# Fitting a minibinder to a PIN domain

Let's begin with a tryptophan. It sat on a helix of our target, a PIN domain-containing protein from Microthrixaceae, in a site otherwise made largely of loops. Nothing here was measured: every structure and every effect on binding came from a model.

Our target: MRLLVDTHVWLWWLAGEPLSKKAADLVADPVNEVWLSSASVWEAAIKASLGKLDVPEGALDASLGFDELAIRWAHAEAVKELPLHHRDPFDRMIIAQAQVESMTIVTRDHQFDAYEVQLVAA

Our starting binder: MKKYSEEEKLKILKKAYNRNMYARKFNIKEIKKKSGGDKEKIKELEEKFDILFKRIFEKVKNL

Co-folded model of the target and the binder:
Amino acid sequence: MRLLVDTHVWLWWLAGEPLSKKAADLVADPVNEVWLSSASVWEAAIKASLGKLDVPEGALDASLGFDELAIRWAHAEAVKELPLHHRDPFDRMIIAQAQVESMTIVTRDHQFDAYEVQLVAA
Amino acid sequence: MKKYSEEEKLKILKKAYNRNMYARKFNIKEIKKKSGGDKEKIKELEEKFDILFKRIFEKVKNL
């Protein structure tokens, strides 16, 4: 599977916080691609600069076994086609990227249910 | 079903290992920080990851 973890799932995985059994098994499984969006890194960086989030040491190290999903023009443009269920620009980017790249989002956020995208409940 | 070259298997193994090893290192660090190194919790965690890494290795080997 091609999995796209959202910002919270990424940080929870690194911190060892419990995920659902299904999500944990999928993220651990070597046959799955586990992608991390630049949007999630950007969101975390903003929150850290505001003192609202402690990012774990080494969390941004590319050697952690996540695939980097850069934001491309196709992703940014696709955001305009999304229904207006969210105001959070980072969530909207992740959803648009998952649709364009045919990825399954790993998330605990039930608001994602409103979109035409494959989900795994974290 | 895709068949994997030995080079592809090595890349898959390395990515999966790194993704899970960082979680292991961080969890052990947090147990040491919070509990002063609760040996039973560390032992339980290490056993869990040993089982996981064996499963990962066997799964990649059989790709």
């Amino acid at each position: 599977m091609r999995l796209l973890v959202d910002t919270h799932v990424w940080l929870w995985w690194l911190a060892g916080e419990p995920l659902s059994k299904k999500a944990a098994d999928l993220v651990a499984d070597p046959v799955n691609e586990v992608w991390l969006s630049s949007a999630s890194v950007w969101e975390a960086a903003i929150k850290a600069s505001l003192g609202k989030l402690d990012v774990p040491e080494g969390a941004l190290d590319a050697s952690l076994g996540f695939d980097e999903l850069a934001i491309r023009w196709a992703h940014a443009e696709a955001v305009k086609e999304l229904p207006l269920h969210h105001r959070d620009p980072f969530d909207r980017m992740i959803i648009a990227q998952a649709q364009v790249e045919s990825m399954t989002i790993v998330t605990r956020d039930h608001q994602f249910d409103a979109y035409e995208v494959q989900l795994v409940a974290a | 079903m895709k068949k994997y070259s030995e080079e592809e298997k090595l890349k898959i193994l390395k990515k999966a290992y790194n993704r899970n090893m960082y979680a292991r290192k961080f969890n052990i660090k947090e147990i040491k920080k919070k509990s002063g190194g609760d040996k039973e919790k560390i032992k339980e965690l290490e056993e869990k990851f040993d089982i996981l890494f064996k499963r990962i290795f066997e799964k990649v080997k059989n790709l």

That tryptophan was the target's Trp13. The binder's first helix lay across it, and both binder helices met the target's Pro30. Each variant was built on the current lead, the best design up to that point.

## Glu7 to Lys, Asn27 to Gln, Lys29 to Ile

The binder's Asn27 grazed the target's Ala15 and Gly16, while Glu7 and Lys29 made no steady contact. With these mutations, the binder was predicted to outperform the start, and it became the current lead. Gln27 hydrogen-bonded to the backbone of the target's Trp13 and Leu14. Its longer reach may have helped, though Lys7 and Ile29, still off the interface, could have contributed.

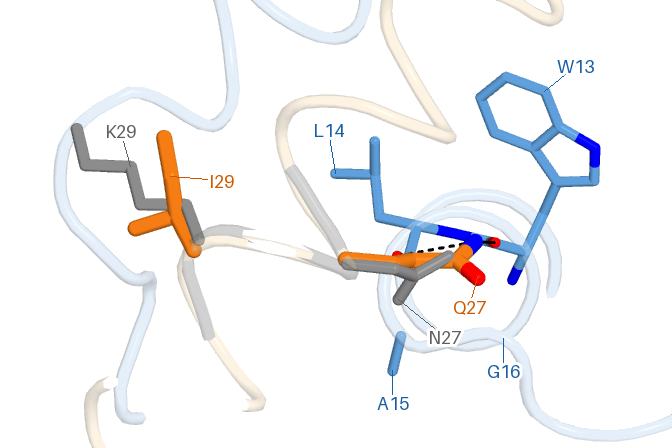
Asn27 to Gln and Lys29 to Ile by target Trp13 through Gly16, with old side chains gray (overlaid on the new pose), new ones orange and target residues blue. The close-ups each come from a single predicted structure, whose polar contacts are dashed; the text follows the consensus of the predictions, so the two can differ.

## Phe26 to Ile, Glu30 to Leu

Phe26 lay against the target's Leu14, Pro56, Gly58, Ala59 and Ala62, and Glu30 against Pro56. The model said these mutations likely enhanced binding, so both stayed. Ile26 covered less ground, but Leu30 reached the target's Ala15 as well as Pro56. Leucine plausibly suited that nonpolar patch better than a charge did.

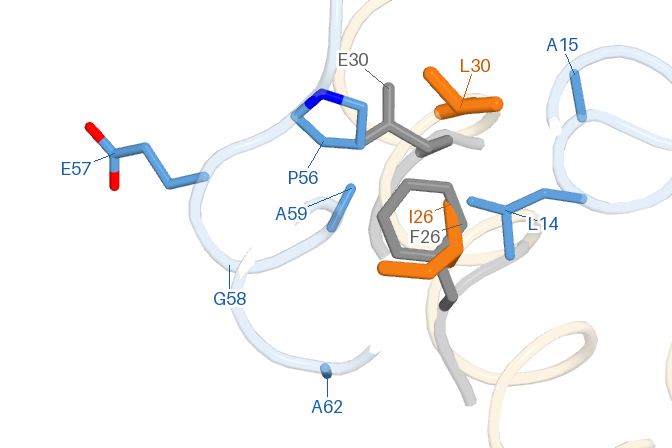
Phe26 to Ile and Glu30 to Leu near target Leu14, Ala15 and Pro56.

## Asn20 to Ala, Tyr22 to Gly

By now Asn20 only brushed the target's Trp13, whereas Tyr22 contacted Trp13, Leu14, Ala59, Ala62 and Phe66. This variant gained predicted affinity and took the lead. Neither new residue touched much, but the binder's Ala23 now met Leu14, and its Arg19 gained hydrogen bonds to Trp13 and Asp29. Perhaps shedding bulk let the helix settle differently.

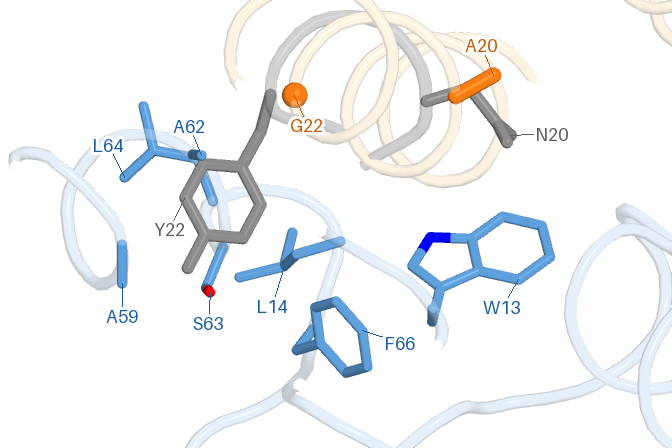
Tyr22 to Gly and Asn20 to Ala near target Trp13, Leu14 and Ala62.

## Arg19 to Trp, Leu63 to Trp

Arg19 hydrogen-bonded to the target's backbone at Val27, Asp29 and Gly65, and rested on Val34 and Phe66. Leu63 skimmed the target's Val31. The verdict: probably a far worse binder, which left the lead unchanged. The model could not place it reliably. A rigid indole presumably could not reproduce arginine's spread of hydrogen bonds.

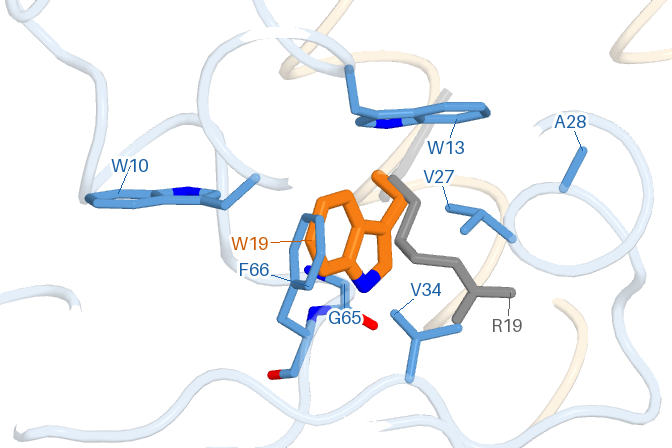
Arg19 to Trp, overlaid on the earlier pose, among target Trp13, Val27, Val34 and Phe66.

## Gln27 to Met, Leu52 to Ile

Gln27 bonded to the backbone of the target's Leu14, and Leu52 just reached its Ala28. Carrying these mutations, the binder underperformed the current lead in the prediction. Met27 still lay on Ala15 and Gly16 but lacked the hydrogen bond, and Ile52 lost touch. Either loss could have mattered.

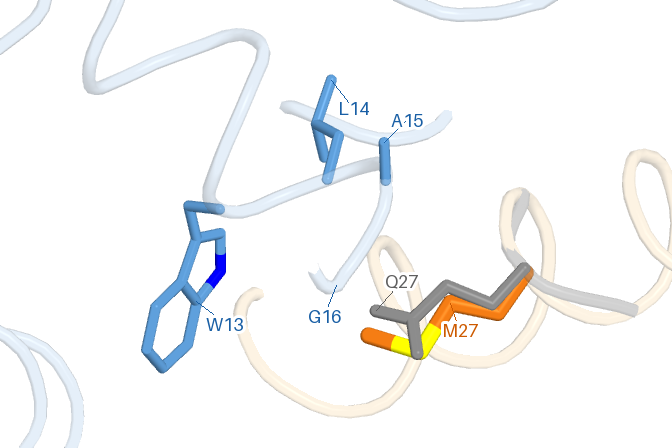
Gln27 to Met beside target Leu14, Ala15 and Gly16.

## Ala23 to Leu, Val60 to Asn

Ala23 nestled against the target's Trp13 and Leu14, and Val60 against its Pro30. According to the model, this pair likely weakened binding greatly. No dependable pose emerged. Leucine may have crowded a tight spot, and asparagine was a polar partner for a nonpolar ring.

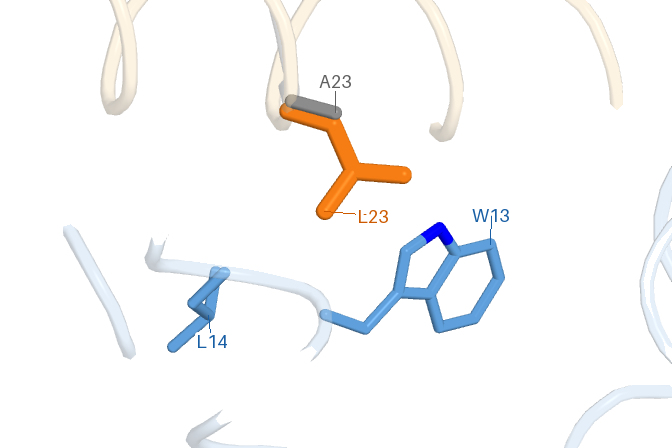
Ala23 to Leu against target Trp13 and Leu14.

## Ile12 to Glu, Lys59 to Glu

Both old residues touched the target's Pro30, and Lys59 formed a salt bridge with its Asp29. The variant lost a great deal of predicted affinity. Its placement was uncertain, but I would suspect repulsion between Glu59 and Asp29, along with the loss of nonpolar cover on the proline.

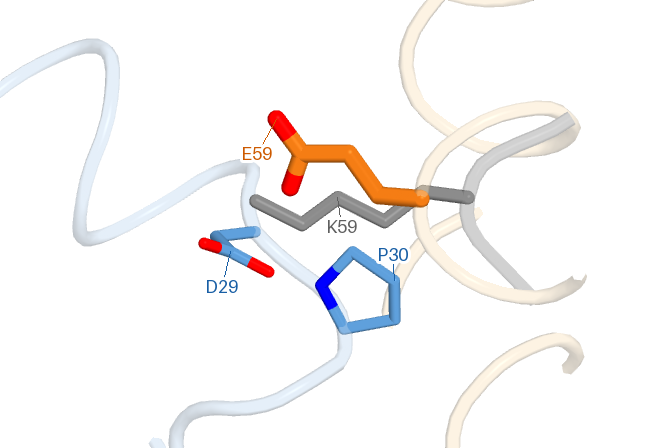
Lys59 to Glu beside target Asp29 and Pro30.

## Arg19 to Phe, Ala23 to Glu, Ile56 to Pro

Here went Arg19's backbone-binding side chain, Ala23's methyl against the target's Trp13, and Ile56's contact with its Pro30. Probably a much poorer binder, said the model, which found no convincing pose. Each mutation was suspect: phenylalanine offers no hydrogen bond donors, glutamate brings bulk and charge, and proline disrupts helices.

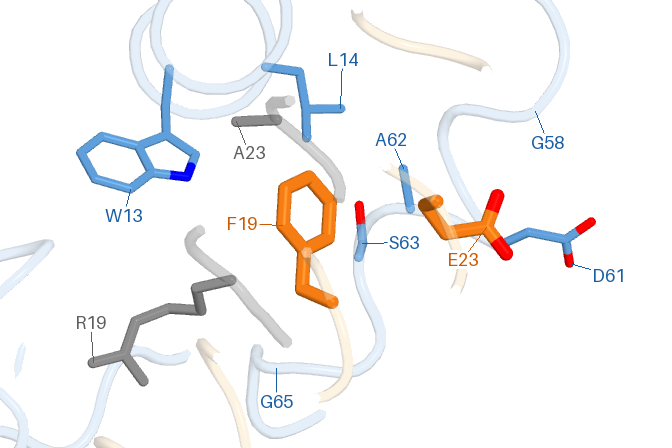
Arg19 to Phe and Ala23 to Glu, overlaid on the earlier pose, near target Trp13, Leu14 and Gly65.

## Ala23 to Tyr, Leu30 to Met, Ile56 to Val

Ala23 faced the target's Trp13 and Leu14, Leu30 its Ala15, and Ile56 its Pro30. This binder was computed to fall far short of the current lead, with no trustworthy pose. The other swaps were conservative, so my guess is that tyrosine did not fit.

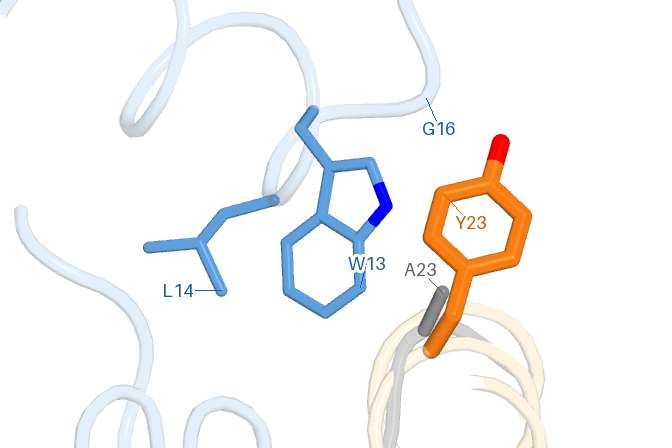
Ala23 to Tyr by target Trp13, Leu14 and Gly16.

## Asn18 to Ala, Ala23 to Met, Ile56 to Val

Asn18 grazed the target's Ala62, Leu64 and Gly65, while Ala23 and Ile56 held the contacts we just saw. By the model's account, binding likely suffered badly. Met23 still touched Trp13 and Leu14, but Arg19 lost its bonds to the target's Trp13 and Val27, and Val56 scarcely reached Pro30. Methionine may have propped the helix away.

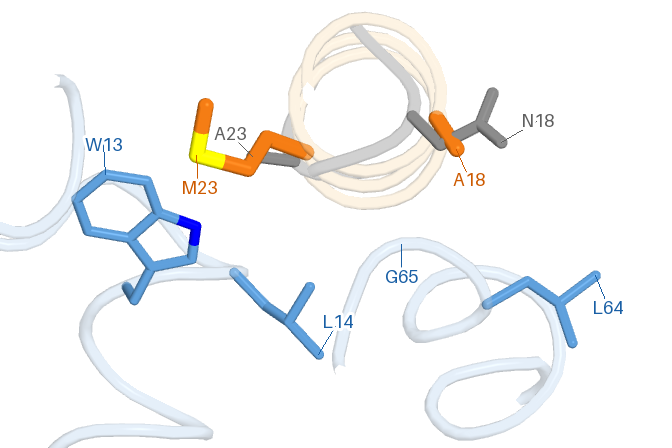
Ala23 to Met and Asn18 to Ala near target Trp13, Leu14, Leu64 and Gly65.

## Asn18 to Phe, Gly22 to Tyr

Both old residues touched lightly, Asn18 around the target's Leu64 and Gly22 at its Leu14 and Ala62. The variant's predicted affinity dropped steeply. Neither ring packed well, and Arg19 lost its bond to the target's Asp29. That bond had appeared when Tyr22 was removed, suggesting that bulk here shifted the helix, though Phe18 could share the blame.

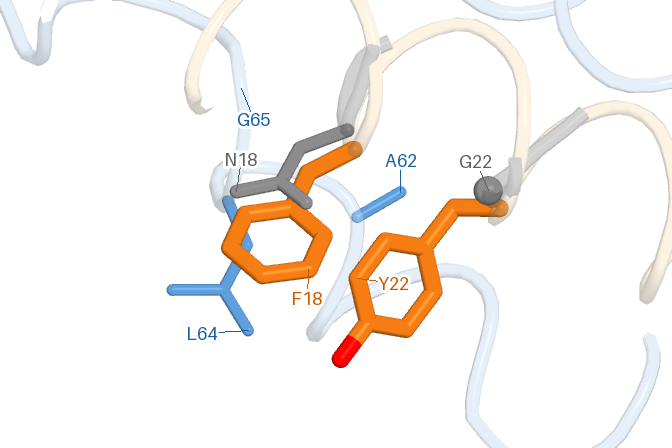
Gly22 to Tyr and Asn18 to Phe near target Ala62, Leu64 and Gly65.

## Asn18 to Leu, Arg19 to Asn, Leu52 to Gln

Asn18 and Leu52 had only glancing contacts, while Arg19 bridged the target's Val27, Asp29 and Gly65. The call was probably a far weaker binder. Leu18 packed against the target's Leu64 and Gly65, and Gln52 made no steady contact. Asn19 kept only the hydrogen bond to Gly65, apparently too short to span the site.

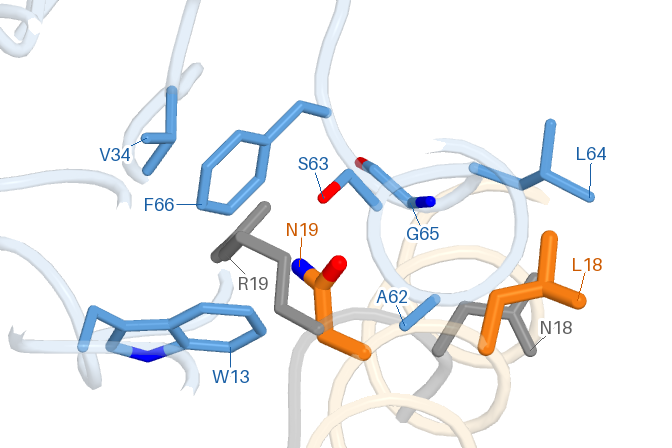
Arg19 to Asn and Asn18 to Leu near target Trp13, Leu64, Gly65 and Phe66.

## Arg19 to Val, Leu63 to Met

Again, Arg19 tied into the target's backbone, and Leu63 skimmed its Val31. This binder trailed the current lead by a wide predicted margin and could not be confidently positioned. Valine has neither arginine's reach nor its donors, the likeliest explanation.

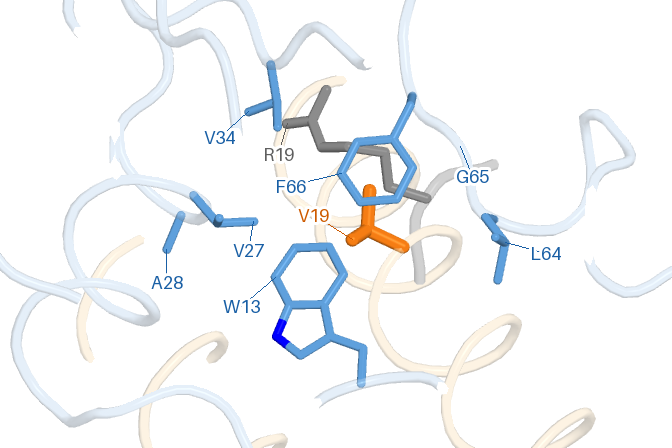
Arg19 to Val among target Trp13, Val27, Val34 and Phe66.

## Gln27 to Leu, Ile56 to Tyr

Gln27 bonded to the target's Leu14, and Ile56 leaned on its Pro30. The model suggested sharply diminished binding and gave no reliable pose. Leucine could not supply that hydrogen bond, and tyrosine may have been too large beside the proline.

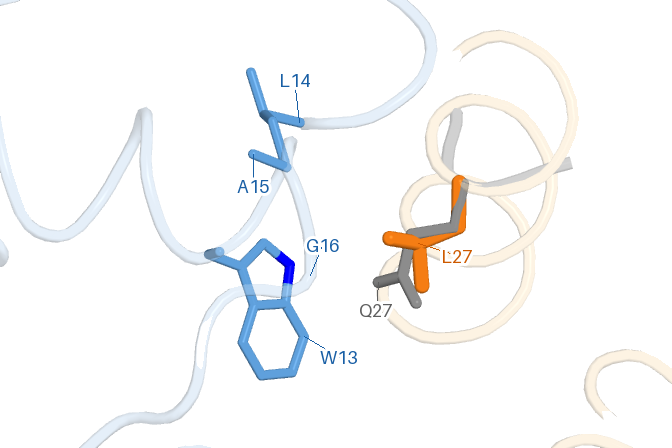
Gln27 to Leu beside target Leu14, Ala15 and Gly16.

## Asn18 to Asp, Ala20 to Met, Gln27 to Asn

Asn18 brushed the target's Leu64 loop, Ala20 brushed its Trp13, and Gln27 bonded to its Leu14. This variant lost much of its predicted affinity. Yet Met20 packed on Trp13, Asn27 bonded to the backbone of Leu14 and Ala15, and Asp18 stayed marginal. The contacts did not explain the drop.

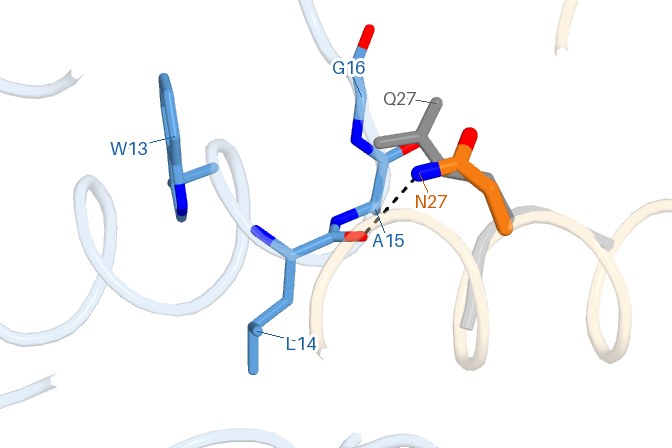
Gln27 to Asn beside target Leu14, Ala15 and Gly16.

## Met1 to Ser, Asn18 to Asp

Met1 made no steady contact, and Asn18 grazed the target's Ala62, Leu64 and Gly65. The verdict was probably a better binder, and it became the current lead. The contacts were unchanged and offered no reason. The result did suggest that Asp18 alone had not caused the previous drop.

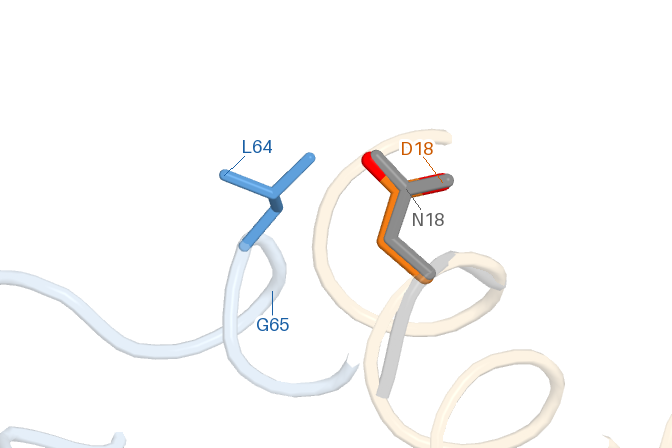
Asn18 to Asp beside target Leu64 and Gly65.

## What this target wants

That last variant was the best overall, predicted to bind far better than the start, with a confidently modelled interface.

Our final binder: SKKYSEKEKLKILKKAYDRAMGARKIQIILIKKKSGGDKEKIKELEEKFDILFKRIFEKVKNL

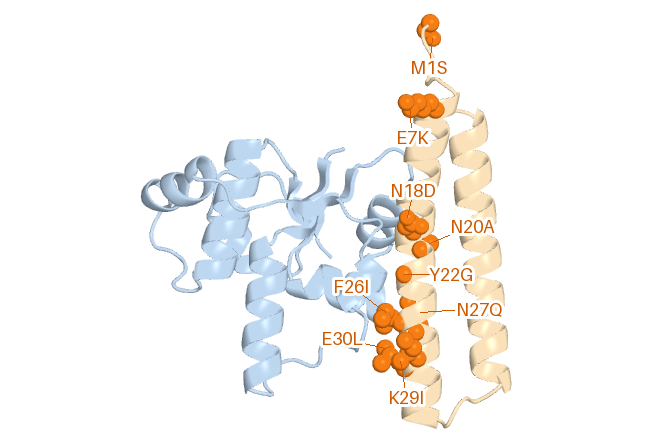
The final complex, with the target pale blue, the binder pale orange and side chains that differ from the start as orange spheres.

Mutations always came in groups, so these lessons are inferences. The predictions favored arginine at binder position 19, reaching the target's backbone at Val27, Asp29 and Gly65. Near the target's Trp13 and Leu14, they favored small residues: Ala20, Gly22 and Ala23. Farther along, they favored nonpolar Ile26 and Leu30, with Gln27 bonding to the target's backbone.

The binder's Ile12, Ala16, Ile56 and Val60 gave the target's Pro30 nonpolar cover, while Lys15 and Lys59 paired with its Asp67 and Asp29. On this computed evidence, I would avoid replacing Arg19, enlarging Ala23, removing the amide at position 27, or putting acids, polar groups or large rings in place of the binder's contacts with Pro30.